# Designing a nanobody against an archaeal helix-turn-helix protein

The end of a helix poses a mixed chemical problem for a binder: exposed backbone groups need hydrogen-bond partners, while charged and nonpolar side chains lie close together around them. Here such a site belongs to an HTH domain-containing protein from Candidatus Aenigmatarchaeota archaeon, and the binder is a nanobody.

The target sequence, possibly one domain of the protein: MKNNFRERILELLKSRPDGLTILDISIQLRANRNTITKYIYELSGAGVINQRRIGVAKLCSLSKYARRDK

The starting nanobody: QVQLVESGGGLVQAGGSLRLSCAASGSGFTIRGSGWYRQAPGKERELVAAILSSGSTLYADSVKGRFTISRDNAKNTVYLQMNSLKPEDTAVYYCNFGVRFSGGPPGDIERYWGKGTPVTVSS

Predicted complex (target, then binder):
């Protein structure tokens, strides 16, 4: 069975509109940080998530265009 | 600089098909991902389909099974095949590329939007 980290990351970020760092995401999903970083770069490259810098931290959040809430 | 050229939109009857194309031109960059977005009159722009650097695809629920995103990496081109079109698919469709320029830090993505191509689906 394949790992669906992309879906798990997206669900987590949907519940946290204020954003999470890659470290926060890796802790929450109990996953290797390098693995999460790989998926974050893929999702950012396609515009599904945004990364923004606040001080020394980078926060990941869903792109407003990727949100499906009504 | 990256320039995007969209094509393939137009007027089509419900049940019909269209294929959108979007080519990125320029040099010194690697495409990290791309997608198609749409904006209907009076609505916010929404994601339709995305293709990740890995080749994996994501679709909006409203288009699953009817639309297919694909790419040609040699031509820096992304496509959206739209089948079984419905009047509610009427919108301006925008392509979008995330790119990384040579020498930039990993994860630094610049995002470029197409000018938009109108699609009208008549009943």
């Amino acid at each position: 069975m394949k790992n669906n980290f992309r879906e798990r990351i997206l669900e987590l970020l949907k519940s946290r509109p204020d954003g999470l760092t890659i470290l926060d995401i890796s802790i929450q999903l109990r996953a290797n940080r390098n693995t999460i970083t790989k998926y974050i770069y893929e999702l950012s490259g396609a515009g599904v998530i945004n990364q923004r810098r606040i001080g020394v931290a980078k926060l990941c959040s869903l792109s407003k265009y990727a949100r499906r809430d009504k | 600089q990256v320039q995007l050229v969209e094509s393939g939109g137009g007027l089509v009857q419900a049940g019909g098909s269209l294929r959108l194309s979007c080519a990125a031109s320029g040099s010194g960059f690697t495409i990290r991902g791309s997608g198609w977005y749409r904006q209907a009159p009076g609505k916010e722009r929404e994601l339709v389909a995305a293709i990740l650097s890995s080749g994996s695809t994501l679709y909006a629920d409203s288009v699953k099974g009817r639309f297919t995103i694909s790419r040609d990496n040699a031509k820096n081109t992304v496509y959206l095949q739209m089948n079984s079109l419905k009047p509610e698919d009427t919108a301006v469709y925008y392509c979008n590329f995330g790119v990384r320029f040579s020498g930039g830090p990993p994860g630094d993505i610049e995002r470029y939007w197409g000018k938009g191509t109108p699609v009208t689906v008549s009943s």

All structures and binding outcomes here are computed, and none is measured. Numbering is sequential along each chain and follows no antibody scheme. Each candidate mutates the incumbent, the best nanobody so far.

Initially, the binder's CDR2 loop meets target Arg6, Glu42 and Leu43, while CDR1 and CDR3 reach the helix end around Gly45. Binder framework residues pack against target Tyr65.

1. Ser54→Asn changes a CDR2 residue that hydrogen-bonds to target Arg6. Against the incumbent, it computes as negative for binding and is dropped. No reliable pose emerges, but the longer amide may fit poorly where the small hydroxyl meets Arg6.

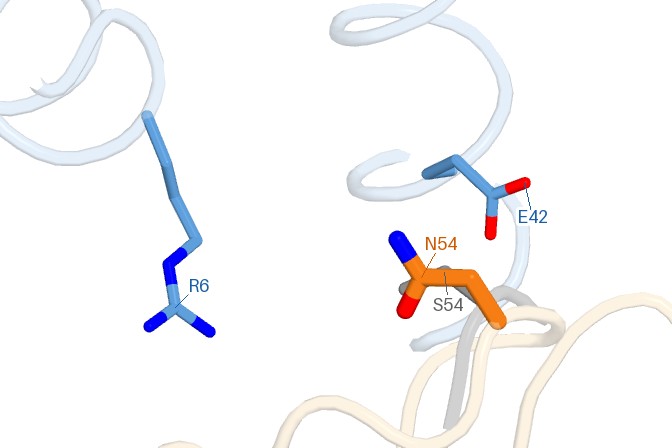
Ser54→Asn near target Arg6 and Glu42, with the old side chain gray, the new one orange and target residues blue. Throughout, dashed lines are the polar contacts of just the one model drawn; some don't hold up in repeat predictions, and the text doesn't count them.

2. Gly33→Val, Ser53→Asn and Gly98→Ala alter all three CDRs. Gly33 shares a backbone hydrogen bond with target Gly45, while Ser53 grazes Glu42 and Gly98 grazes Gly45. For binding, the set is predicted to be very harmful. The complex cannot be placed confidently; added side chains may crowd the helix end, though no mutation is isolated.

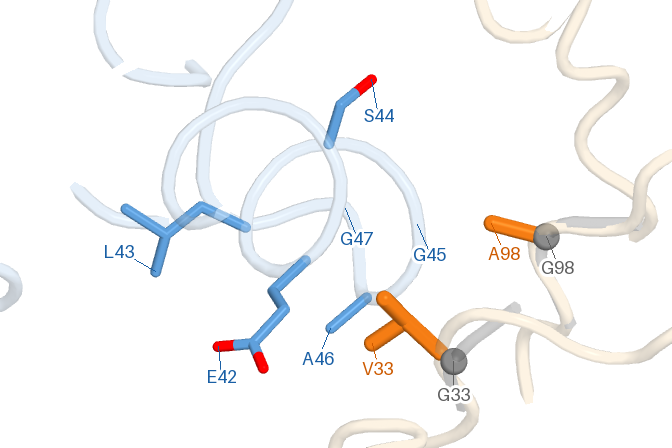
Gly33→Val and Gly98→Ala, laid onto the earlier pose beside target Glu42 through Gly47.

3. Gly33→Tyr accompanies Ala50→Phe and Leu52→Glu in CDR2. Gly33 bonds to target Gly45, Ala50 brushes Ala46 and Val48, and Leu52 rests against Arg6, Glu42 and Leu43. As modeled, the combination appears to impair binding severely. Without a dependable pose, both extra bulk and a new charge near Glu42 remain plausible causes.

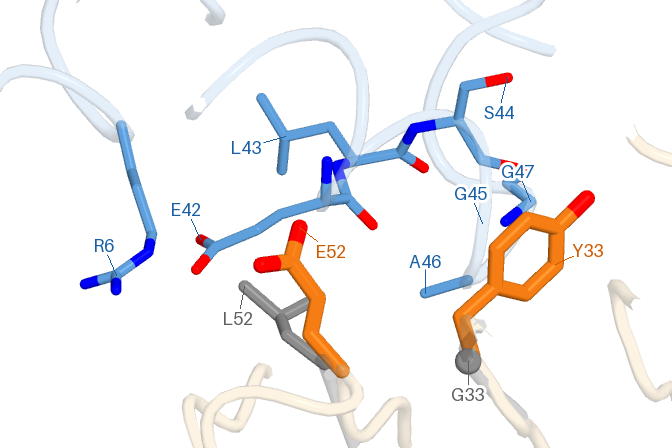
Leu52→Glu and Gly33→Tyr, overlaid on the earlier pose near target Arg6, Glu42 and Gly45.

4. Ser34→Thr and Ile51→Leu change residues that skim target Ala46, while Arg111→Ile replaces a CDR3 partner of Ser44's backbone. The predicted verdict is inconsequential, so the incumbent stays. Ile111 packs against target Gly47 and binder Asn96 bonds to Ala46's backbone, while binder Leu58 leaves Val48. Gains and losses may cancel.

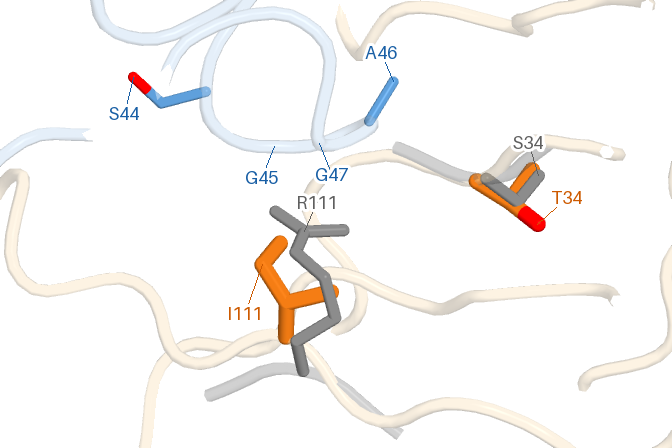
Arg111→Ile and Ser34→Thr beside target Ser44 through Gly47.

5. Pro106→Glu alters a CDR3 residue in faint contact with target Tyr41. The computed effect on binding is flat, and the mutation is not kept. Glu106 now lies against the ring, where a charged side chain probably offers little.

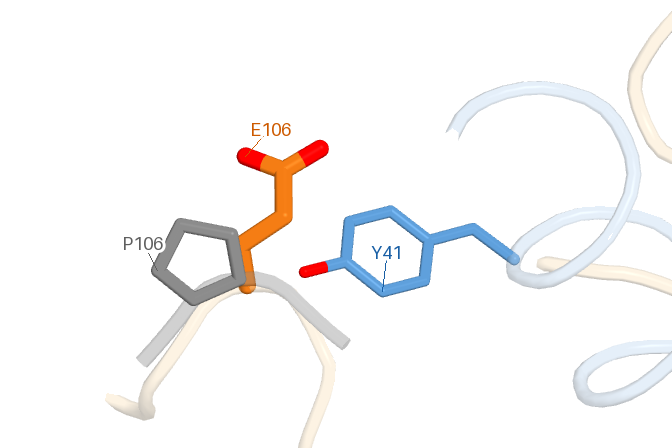
Pro106→Glu beside target Tyr41.

6. Arg32→Pro replaces a CDR1 residue that only skirts target Glu42, Gly45 and Ala46. For binding, it is predicted to be beneficial, and this candidate becomes the incumbent. Pro32 packs against Tyr41. In CDR2, Ser53 and the Ser54 backbone gain hydrogen bonds to target Glu42, and the Thr57 backbone bonds to Arg6, which binder Leu52 releases. Proline's rigid ring may help seat the neighboring loop.

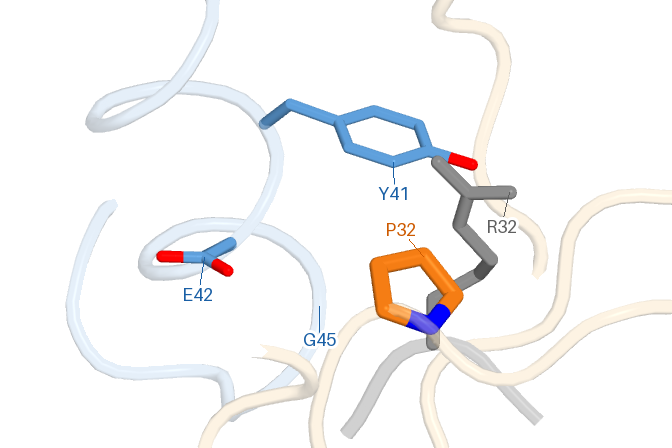
Arg32→Pro with target Tyr41, Glu42 and Gly45.

7. Leu58→Tyr enlarges a CDR2 residue now resting on target Arg6. In the model it appears to impair binding greatly. No trustworthy pose results; perhaps the ring lacks room among its present neighbors.

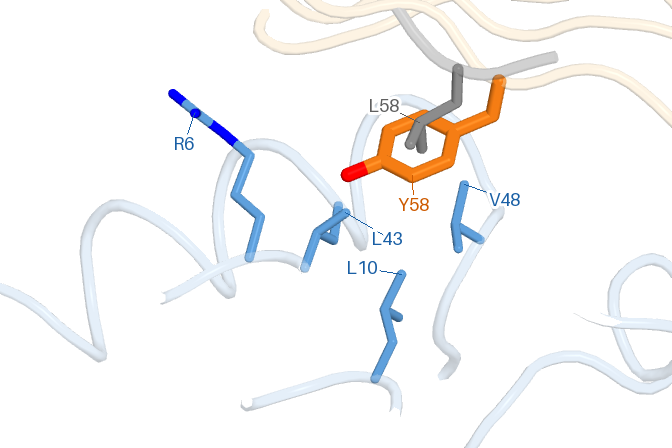
Leu58→Tyr near target Arg6, Leu10, Leu43 and Val48.

8. Ser56→Trp replaces a CDR2 hydrogen-bond partner of target Arg6. In CDR3, Arg100→Ser changes a residue lying against target Tyr41, and Gly107→Trp one that grazes Tyr41 and Lys58. The computed verdict is beneficial, and all three carry forward. Trp56 packs against Arg6, Trp107 covers Thr37 and Tyr41, and Ser100 stays on Tyr41. Binder Thr30 and Ser54 gain hydrogen bonds to Tyr41 and Arg6 respectively, while binder Thr57 and Leu58 leave Arg6. The broad indoles plausibly bury more surface, but the credit cannot be divided.

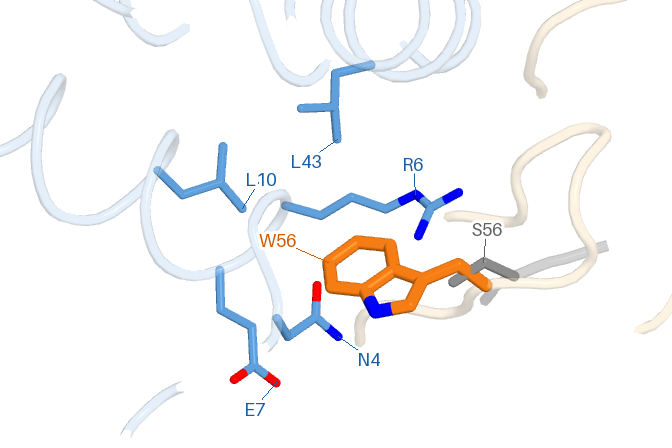
Ser56→Trp among target Arg6, Glu7, Leu10 and Leu43.

9. Pro32→Arg restores the original residue where proline contacts target Tyr41 and Gly45. Against the incumbent, it computes as negative for binding. Arg32 makes only glancing contact, and binder Thr30, Tyr37 and Ser53 lose hydrogen bonds to target Tyr41, Gly47 and Glu42 respectively. This suggests that proline supports the surrounding contacts in this pose.

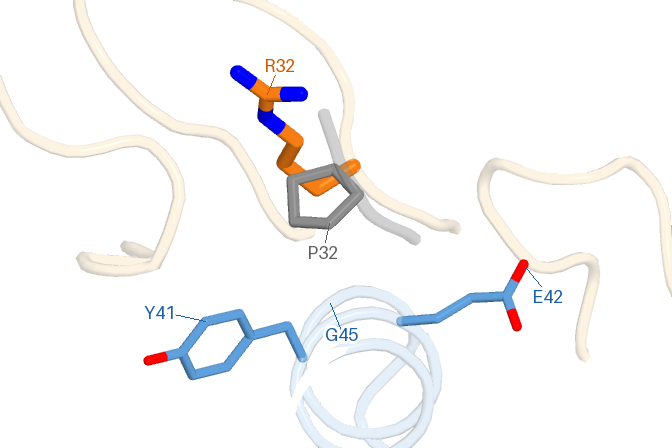
Pro32→Arg with target Tyr41, Glu42 and Gly45.

10. Pro32→Ile, Ser54→Gly and Trp107→Phe come together. Pro32 touches target Tyr41 and Gly45, Ser54 bonds to Arg6 and Glu42, and Trp107 covers Thr37 and Tyr41. For binding, the expected effect is harmful. Ile32 and Phe107 keep the same partners, but Gly54 retains only the backbone bond to Glu42, and binder Thr30 and Ser100 lose their Tyr41 contacts. The missing hydroxyl is one likely contributor.

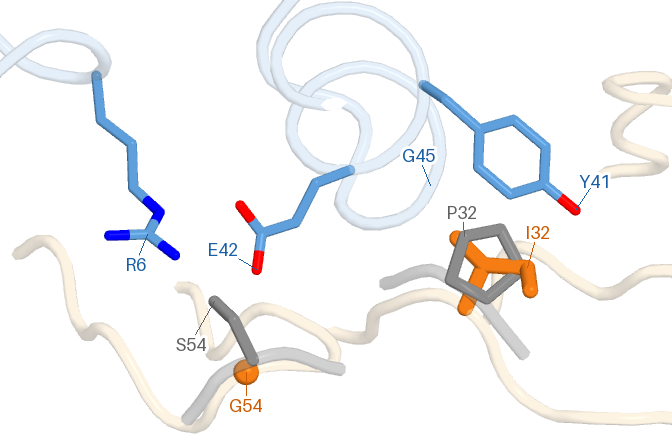
Pro32→Ile and Ser54→Gly near target Arg6, Tyr41, Glu42 and Gly45.

11. Leu52→Glu replaces a residue packed against target Glu42 and Leu43; Phe97→Gln and Gly104→Val alter CDR3 residues that skim Gly45 and Tyr41 respectively. As modeled, they appear to impair binding severely. Glu52 forms a salt bridge with Arg6 and bonds to Leu43's backbone, but sits close to Glu42, which loses its bond with binder Ser53. Repulsion between the carboxylates may outweigh the salt bridge, although the other mutations could contribute.

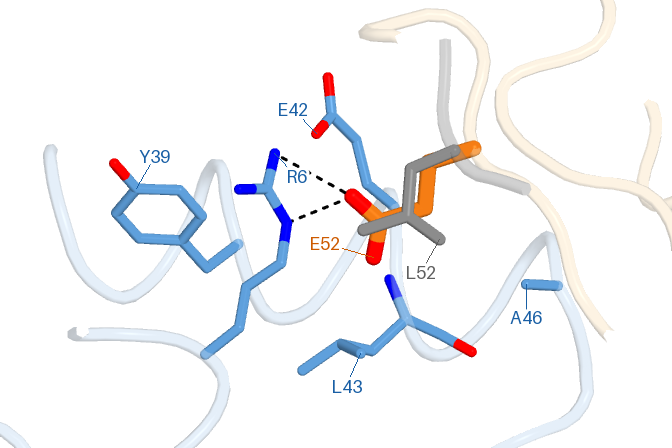
Leu52→Glu among target Arg6, Glu42 and Leu43.

12. Gly98→Arg changes a residue whose backbone now hydrogen-bonds to that of target Gly45. The predicted verdict is strongly detrimental. No convincing pose is found; so close a backbone approach probably leaves no space for arginine.

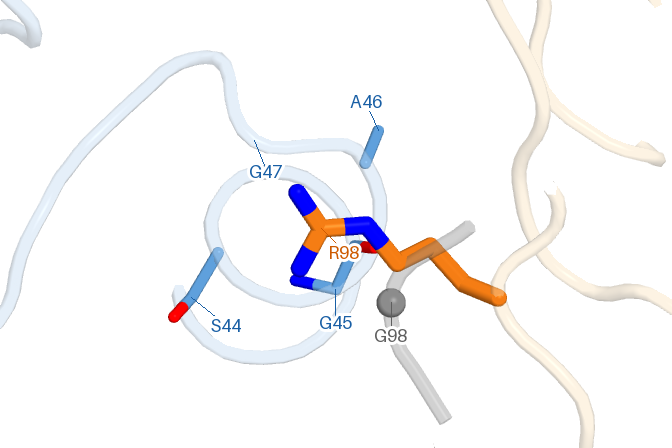
Gly98→Arg beside target Ser44 through Gly47.

13. Trp56→Glu, Gly98→Leu and Ile109→Thr replace, respectively, the ring on target Arg6, the backbone partner of Gly45, and a CDR3 side chain against Tyr41, Ser44 and Gly45. Together they compute as strongly negative for binding. The pose is uncertain, so lost nonpolar packing and crowding at the helix end are only possible explanations.

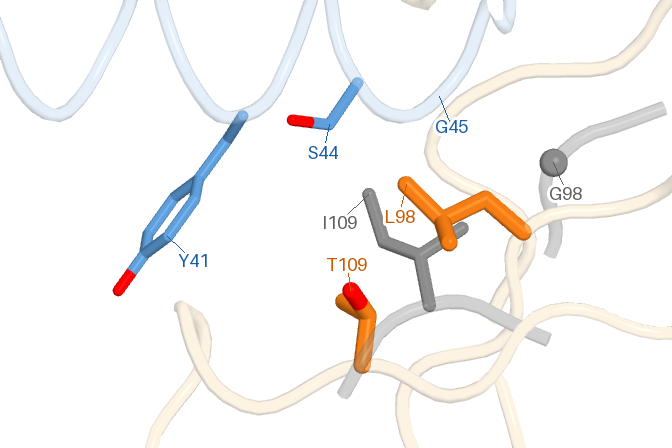
Ile109→Thr and Gly98→Leu near target Tyr41, Ser44 and Gly45.

14. Pro32→Arg joins Leu52→Ala and Leu58→Tyr. Pro32 rests on target Tyr41 and Gly45, Leu52 on Glu42 and Leu43, and Leu58 on Val48. For binding, the trio is predicted to be beneficial, giving a new incumbent. The pose shifts: Ala52 keeps Glu42, Tyr58 keeps Val48, and Arg32 hardly engages. Binder Trp56 gains a hydrogen bond to target Glu7 and packing on Leu10, and binder Leu47 reaches Val48, while binder Thr30 and Tyr37 lose hydrogen bonds. Pro32→Arg and Leu58→Tyr each fare badly alone in earlier designs, so context matters. Shrinking residue 52 may let the tyrosine fit, but no candidate isolates that effect.

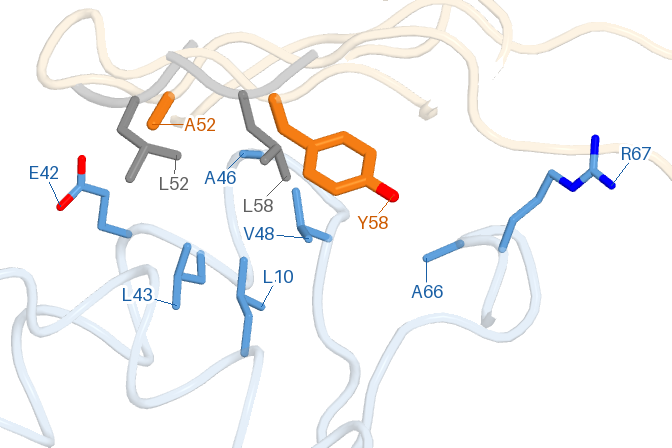
Leu58→Tyr and Leu52→Ala near target Leu10, Glu42, Leu43 and Val48.

15. Gly98→Arg returns, with the glycine now only brushing target Gly45. In this model it appears to leave binding essentially unaffected, and it is not kept. Arg98 packs against Gly45 and Gly47, while binder Ile109 leaves Gly45 and Arg111 loses its bonds to the target backbone. The shifted pose seems to make room for arginine, at the price of other contacts.

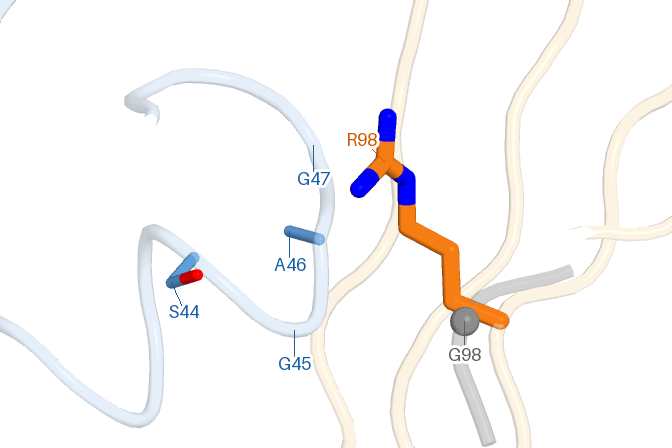
Gly98→Arg with target Ser44, Gly45, Ala46 and Gly47.

16. Gly33→Arg, Ser54→Tyr and Arg111→His span the three CDRs. Gly33 grazes target Gly45 and Ala46, Ser54 bonds to Arg6 and Glu42, and Arg111 bonds to the backbone of Ser44 and Gly45. The computed verdict is strongly detrimental. No reliable pose remains; added bulk and lost hydrogen bonds may both contribute.

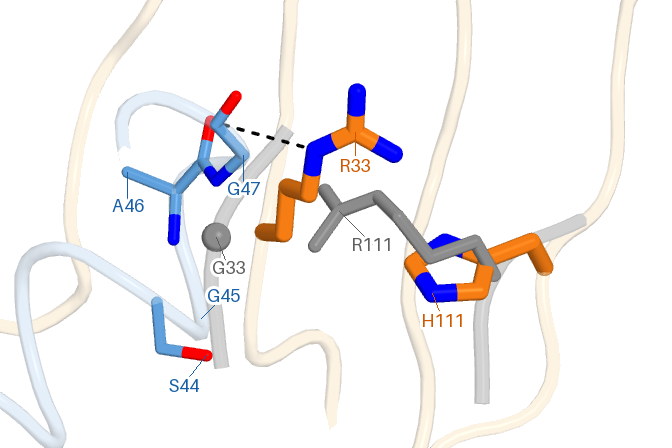
Gly33→Arg and Arg111→His beside target Ser44 through Gly47.

The best design overall is candidate 14: QVQLVESGGGLVQAGGSLRLSCAASGSGFTIRGSGWYRQAPGKERELVAAIASSGWTYYADSVKGRFTISRDNAKNTVYLQMNSLKPEDTAVYYCNFGVSFSGGPPWDIERYWGKGTPVTVSS

It carries Leu52→Ala, Ser56→Trp, Leu58→Tyr, Arg100→Ser and Gly107→Trp, with position 32 back at arginine. Its interface is modeled with confidence, and its predicted binding is far better than that of the starting nanobody.

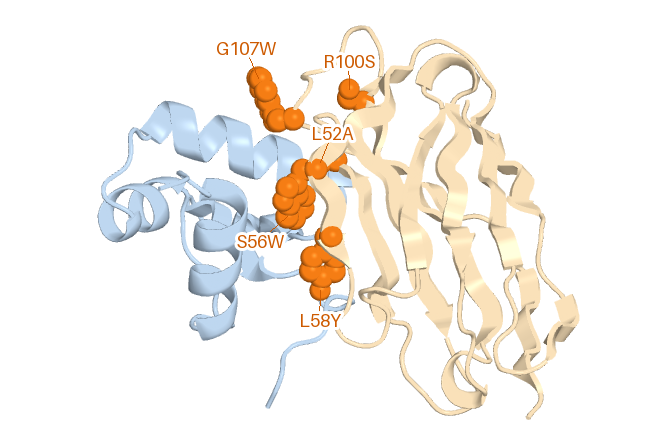
The final complex, with the target pale blue, the binder pale orange and side chains that differ from the start as orange spheres.

The predictions favor a binder that combines broad nonpolar contacts with well-placed hydrogen bonds. Trp56 covers target Arg6, Glu7, Leu10 and Leu43, Trp107 covers Tyr41, and Ile109 rests on Gly45. Framework Tyr37, Arg45, Leu47 and Trp113 gather around target Tyr65. A small hydroxyl at binder position 54 bridges target Arg6 and Glu42, and Arg111 reaches the backbone at the helix end, although isoleucine is tolerated there in one combination. Tyrosine at 58 is favored only in the shifted pose with alanine at 52, whereas proline at 32 suits the earlier pose.

The predictions disfavor a negative charge at binder position 52 and the replacement of Gly33, though both are seen only alongside other mutations. They also disfavor bulk at 98 whenever that backbone bonds directly to target Gly45.